Researcher: The target is Pseudomonas glutaredoxin: MKITLVKKVLADGQDCAKCKDVQRLLERGGHLQRIDRVMVADERNPASAGWMVAQHYGVDTAPFFVVRHDDGSEQVYTVFHEFLHQVLEAQ
The starting nanobody, numbered sequentially: QLQLVESGGGLVQAGGSLRLSCTASGSAIGMGWFRQGPGKEREFVAYIVVSYGRTYYADSVKGRFTISRDNAKNTLYLQMNSLKSEDTAVYYCAALTLANRKDGVVWGKGTRVTVSS

Predicted structure:
Amino acid sequence: MKITLVKKVLADGQDCAKCKDVQRLLERGGHLQRIDRVMVADERNPASAGWMVAQHYGVDTAPFFVVRHDDGSEQVYTVFHEFLHQVLEAQ
Amino acid sequence: QLQLVESGGGLVQAGGSLRLSCTASGSAIGMGWFRQGPGKEREFVAYIVVSYGRTYYADSVKGRFTISRDNAKNTLYLQMNSLKSEDTAVYYCAALTLANRKDGVVWGKGTRVTVSS
């Protein structure tokens, strides 16, 4: 299982407010090491990797998580509470 | 390592057509086209999901450009019709891969398209 976090970076170089909140919650819960990759949708760079991933999955919000399983199945989580309970705390 | 080789750029008159190609040396879960015009930021043009063939387009090119893929040749195409001067740019092929790579996106070197009036 591979977990990708997609974050948004604003034009001032700061993570979006919701992205900061999710980062903080992952840190406090000791879950940061469960994240295999972080990709950034940068407002200053419309070709950034995070924008391509968001286009691929049809997601227009940030942050979100892509969970890819060994059998090739995928789930996308745009709600942190659901990701936390269904993925991080389920095992 | 995934590599992308673009071709098909050139000089064309406004209202004309051009077809870009991009051959990939390996697999990707999605592929797309981006462009960078003179003095502008690189912008999204079109994207295709490899497994399902679902496509996405920038509003500025909808109805004029068509993205497609030949799975047997591992080749991505961009058919550009009704070209306008604002379509003048370097066009980049991009491929998304999530398989165990530090950077999930691979870029081609680009191919230049010039639309003259």

Modeller: Nothing here is measured; all structures and binding effects are computed predictions.

Researcher: Could you help me understand how V49->L/Y56->H affects recognition of the target?

Modeller: Predicted recognition suffers, so the start remains the baseline. Binder position 49 grows and 56 trades a phenol for an imidazole. Neither design docks convincingly, so contacts cannot explain the loss.

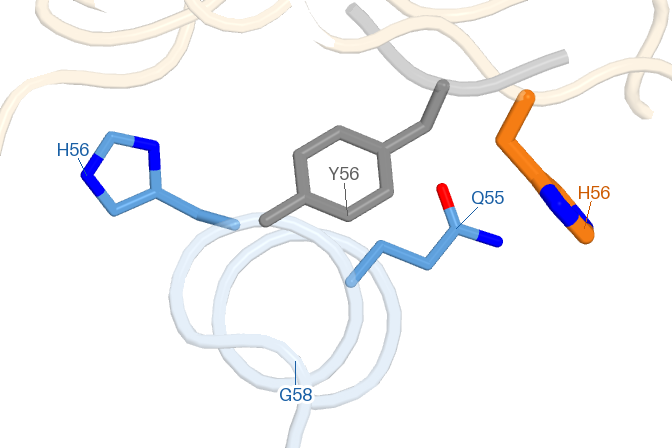
Binder Y56->H (old side chain gray, new orange) beside target Q55, H56 and G58 (blue). Each close-up shows one of several predicted models, with close polar atoms joined by dashes; the discussion ignores those that don't recur across predictions.

Researcher: Predict which way L96->F/L98->I/N100->T shifts affinity.

Modeller: Downward; affinity likely drops, and the baseline stays. This binder loop gains an aromatic ring and two beta-branched residues, but without a reliable pose the cause is unclear.

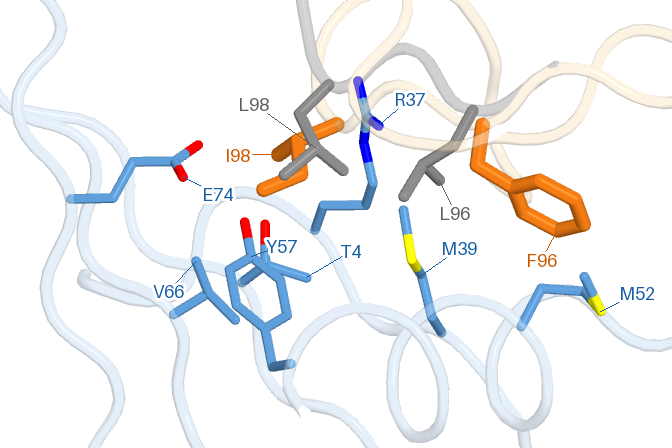
L96->F/L98->I near target R37, M39, M52 and Y57.

Researcher: What's I29->L/Y52->S likely to do to binding?

Modeller: Likely enhance it, and this becomes the baseline. A credible pose now emerges, with binder L29 against target R68 and S52 making no lasting contact. Leucine may fit arginine's aliphatic stem better, or removing tyrosine may relieve crowding; the effects cannot be separated.

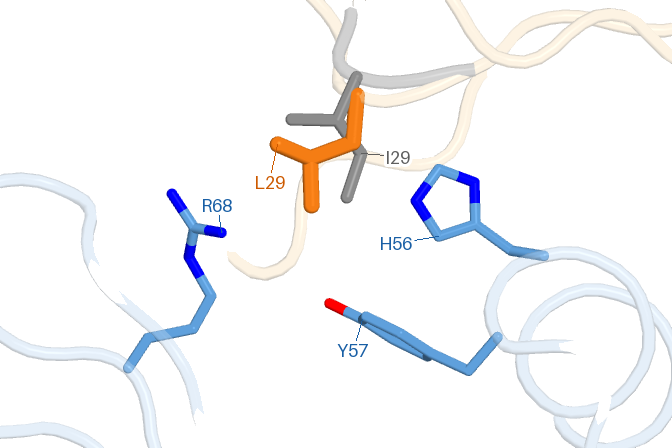
I29->L near target H56, Y57 and R68.

Researcher: Is the L96->S/D103->G mutant predicted to bind more strongly?

Modeller: No, it appears to bind far more weakly. In the baseline, L96 rests on target V53 and H56, while D103 grazes target R37, M39 and A49. The mutant has no dependable pose, perhaps because serine gives up nonpolar packing and glycine loosens the loop.

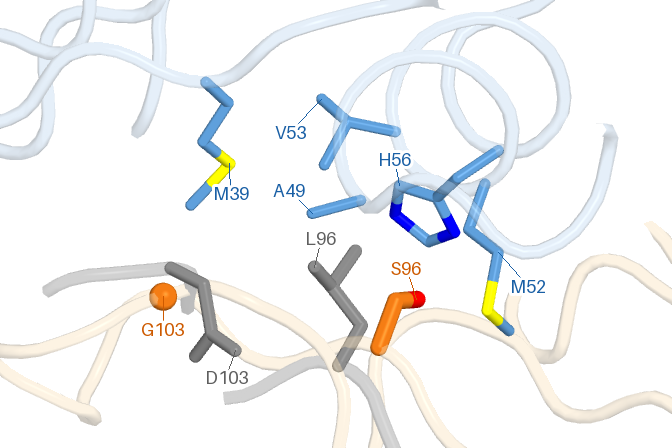
L96->S/D103->G near target M39, A49, V53 and H56.

Researcher: Does L29->N/L98->V make this a better binder?

Modeller: No, a much worse one is predicted, with uncertain placement. Baseline L29 touches target R68, and L98 lies against target R37, M39, Y57 and R68, its backbone hydrogen-bonding to R37. Polar asparagine and shorter valine probably cover these long side chains poorly.

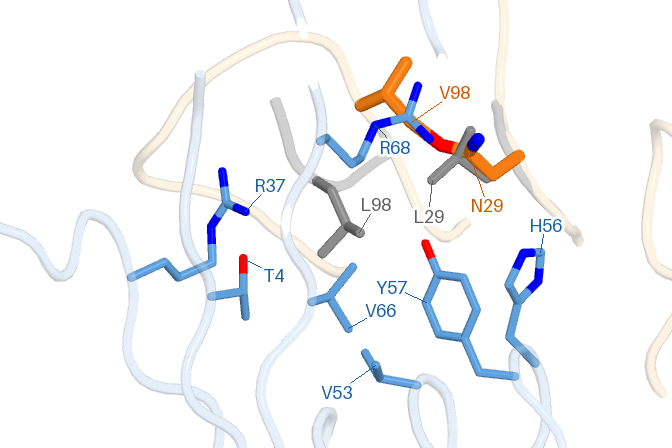
L29->N/L98->V laid onto the baseline pose, near target R37, Y57 and R68.

Researcher: How does Y47->N/V105->L affect recognition?

Modeller: Predicted recognition suffers badly. Baseline Y47 covers target M52 and H56 and hydrogen-bonds to that histidine, while V105 meets target A49 and M52. The mutant finds no convincing pose. Asparagine may be too short to replace the ring, and leucine may crowd the target helix.

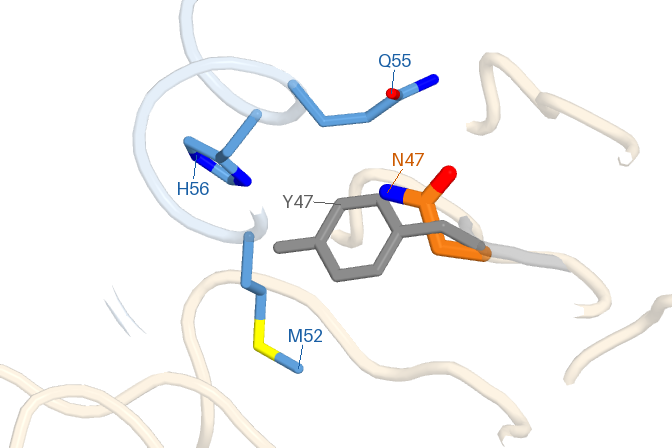
Y47->N laid onto the baseline pose, near target M52, Q55 and H56.

Researcher: Which direction does Y56->A/R101->Q/G104->D move affinity?

Modeller: Upward; affinity likely rises, and all three substitutions enter the baseline. Where glycine only skims target R37 and M39, D104 presses against both and forms a salt bridge with R37, although Q101 lacks R101's backbone hydrogen bond to it.

Binder A56 gives up tyrosine's packing and hydrogen bond with target Q55, but binder Y47 now touches Q55 and binder R54 bonds to its backbone. The smaller residue may let these neighbours approach, though no substitution earns sole credit.

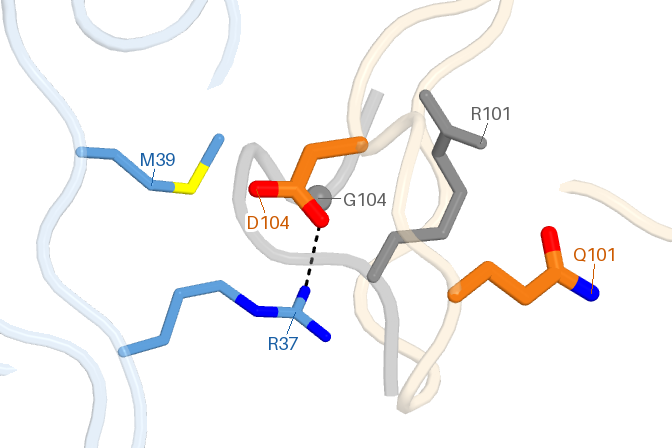
R101->Q/G104->D near target R37 and M39.

Researcher: What's T97->D/D104->G likely to do?

Modeller: Likely enhance binding, giving a new baseline. The salt bridge disappears, so it seems dispensable, and D97, like threonine, only brushes target R37. Binder K102 gains a backbone hydrogen bond to R37, F34 gains target M52 and L98 target R68, while F44 leaves target Q55 and L96 leaves target V53. Glycine may let the loop resettle, with D97 keeping a negative charge near R37.

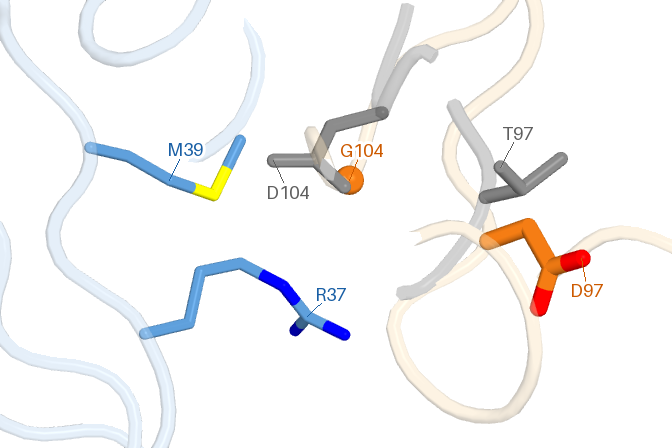
T97->D/D104->G near target R37 and M39.

Researcher: Is L29->R/D97->Y/K102->E predicted to bind more strongly?

Modeller: No, it appears weaker. Binder R29 reaches target H56, hydrogen-bonds to Y57 and forms a salt bridge with E74, but replaces leucine's packing with a like charge beside target R68. Binder Y97 makes no steady contact, the backbone bond to target R37 shifts from 102 to 103, and binder F34 and R42 lose their helix contacts. Repulsion and lost packing may outweigh the gains.

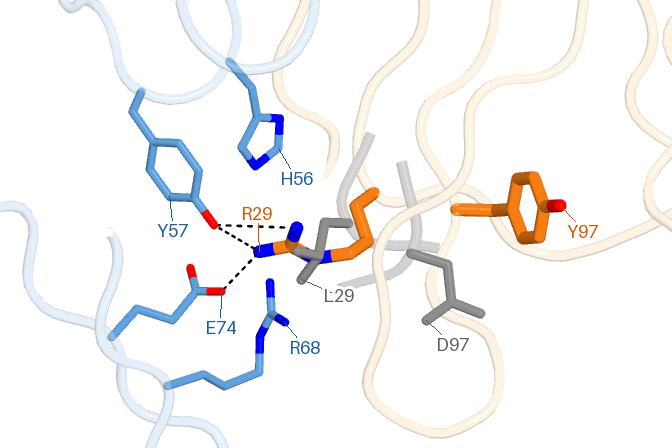
L29->R/D97->Y near target H56, Y57, R68 and E74.

Researcher: Does V49->H/L96->T make a better binder?

Modeller: No, a far worse one is expected. Baseline V49 and L96 both lean on target H56, and the mutant cannot be placed reliably. That ring plausibly prefers aliphatic neighbours to a bulkier histidine and a short, polar threonine.

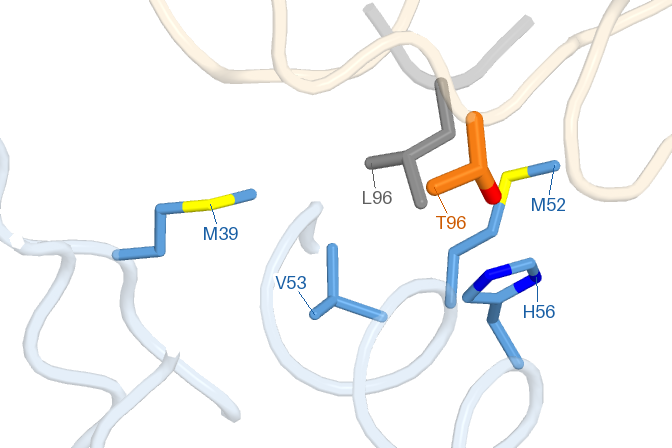
L96->T near target M39, M52, V53 and H56.

Researcher: I wonder what R54->N/L98->W does to recognition.

Modeller: Modelled recognition suffers greatly. Binder R54 hydrogen-bonds to the backbone of target Q55 and H56, whereas the shorter asparagine holds no contact. W98 trades target Y57 and R68 for packing against T4, R37 and V53, and binder positions 98 and 102 lose their backbone bonds to R37. The bulky indole may displace the loop.

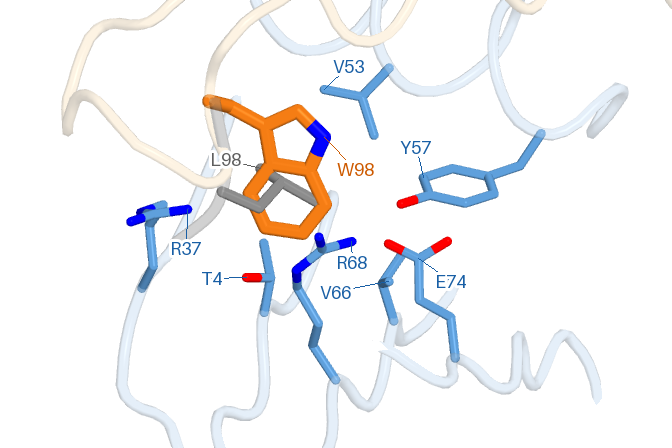
L98->W near target T4, R37, V53, Y57 and R68.

Researcher: Predict how Y47->L/D97->E/G104->A shifts affinity.

Modeller: Downward; affinity likely drops steeply, and no trustworthy pose remains. Baseline D97 and G104 hardly meet the target, while Y47 spans target M52, Q55 and H56. Losing its ring and hydrogen bond is a plausible cause, though alanine could also restrict the loop.

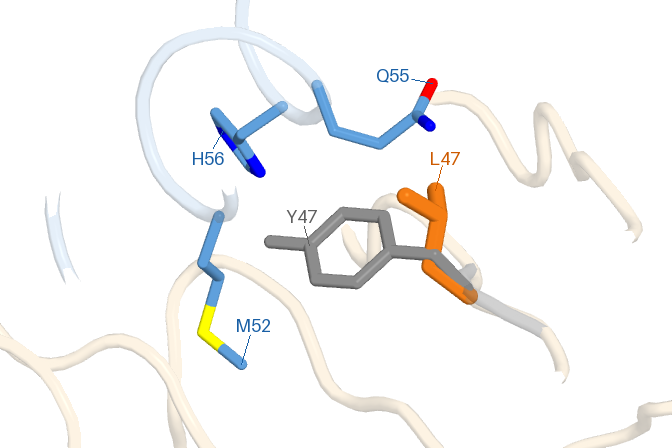
Y47->L laid onto the baseline pose, near target M52, Q55 and H56.

Researcher: What's L29->Y/V105->I likely to do to binding?

Modeller: Likely diminish it sharply. Y29 keeps the packing with target R68 and adds a hydrogen bond, and I105 touches target A49 and M52 just as valine does. Binder L98 exchanges target R68 for M39, but the contacts don't explain so large a loss.

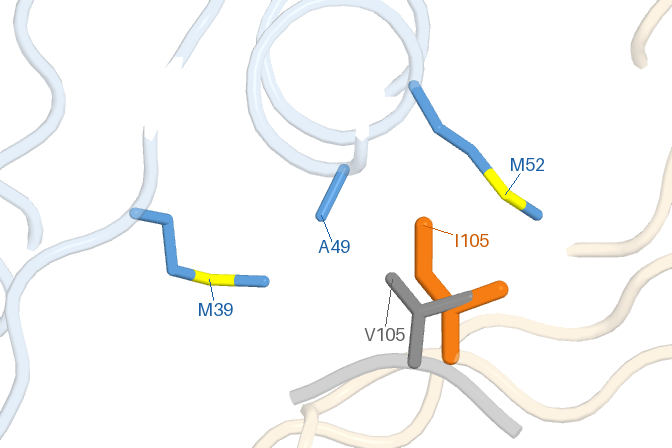
V105->I near target M39, A49 and M52.

Researcher: Is the Y47->S/R54->S mutant predicted to bind more strongly?

Modeller: No, it appears much weaker, without a settled pose. Both original residues hydrogen-bond to the target helix around Q55 and H56, and Y47 also covers target M52. Serines can hydrogen-bond too, but probably lack the reach and surface.

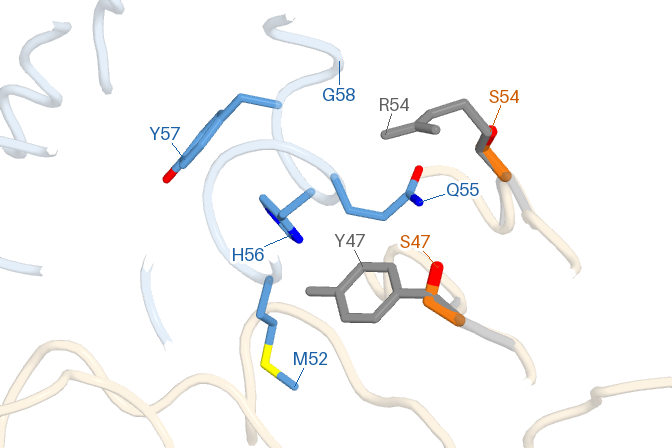
Y47->S/R54->S laid onto the baseline pose, near target M52, Q55 and H56.

Researcher: Does A56->Y/L98->F improve the binder?

Modeller: No, it is predicted to be worse. F98 keeps leucine's contacts and adds target M39 and V53. Binder Y56 regains its packing and hydrogen bond with target Q55, but binder Y47 and R54 lose their hold on Q55. Tyrosine may compete with these neighbours, although phenylalanine could share the blame.

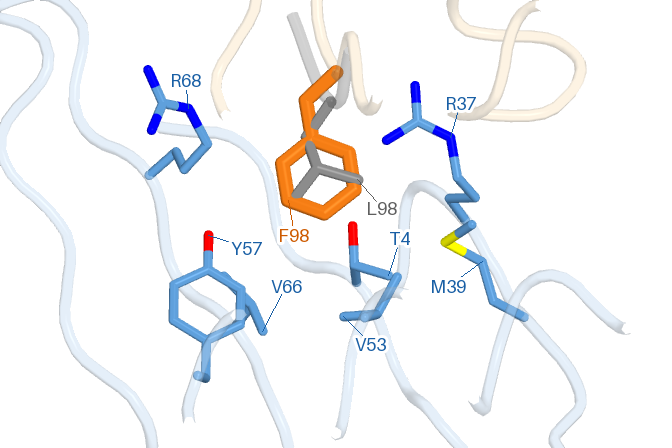
L98->F near target R37, M39, V53, Y57 and R68.

Researcher: Could you explain the effect of L98->W/D103->I on recognition?

Modeller: Predicted recognition suffers severely. Unlike the loosely engaged aspartate, I103 lies against target T4 and M39 and makes a backbone bond to R37. However, W98 retains only target R68, binder L29 loses that residue, and binder positions 98, 101 and 102 all lose their backbone bonds to R37. Again, tryptophan may push the loop out of register.

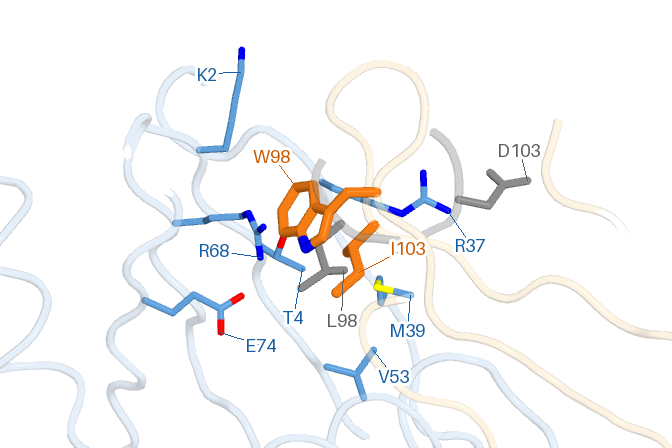
L98->W/D103->I near target T4, R37, M39 and R68.

Researcher: Which design ranks best overall?

Modeller: The one carrying I29->L/Y52->S/Y56->A/T97->D/R101->Q, with glycine back at 104. It is predicted to bind far better than the start, with moderate confidence in its interface: QLQLVESGGGLVQAGGSLRLSCTASGSALGMGWFRQGPGKEREFVAYIVVSSGRTAYADSVKGRFTISRDNAKNTLYLQMNSLKSEDTAVYYCAALDLANQKDGVVWGKGTRVTVSS

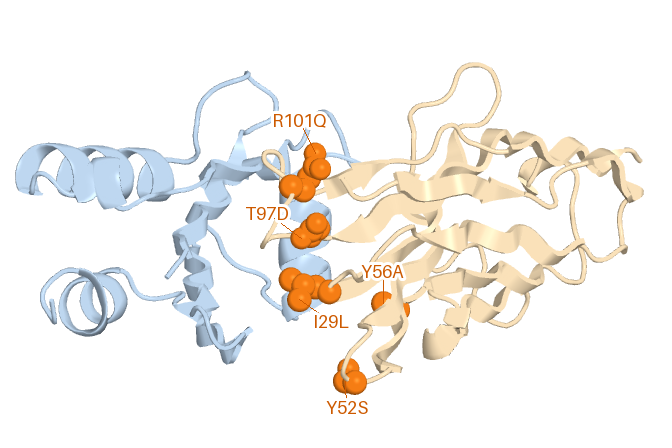
The final complex, with the target pale blue, the binder pale orange and side chains differing from the start as orange spheres.

Researcher: What does this target want from a binder?

Modeller: Against the target helix from A49 to Y57, the predictions favor tyrosine at binder position 47 for packing and hydrogen bonding, a long donor such as arginine at 54, and aliphatic V49, L96 and V105, supported by F34 and a small residue at 56. Beside target R68 they favor leucines at 29 and 98. Target R37 is held by backbone bonds from binder 98, 101 and 102, in a loop that fares best with D97 and G104.

They disfavor shortening binder 47 or 54, polar residues at 29, 49 or 96, and aromatic bulk at 98, especially tryptophan. Every mutant combines substitutions, so these preferences are inferences, but an added contact often seems a poor trade when it disturbs existing ones.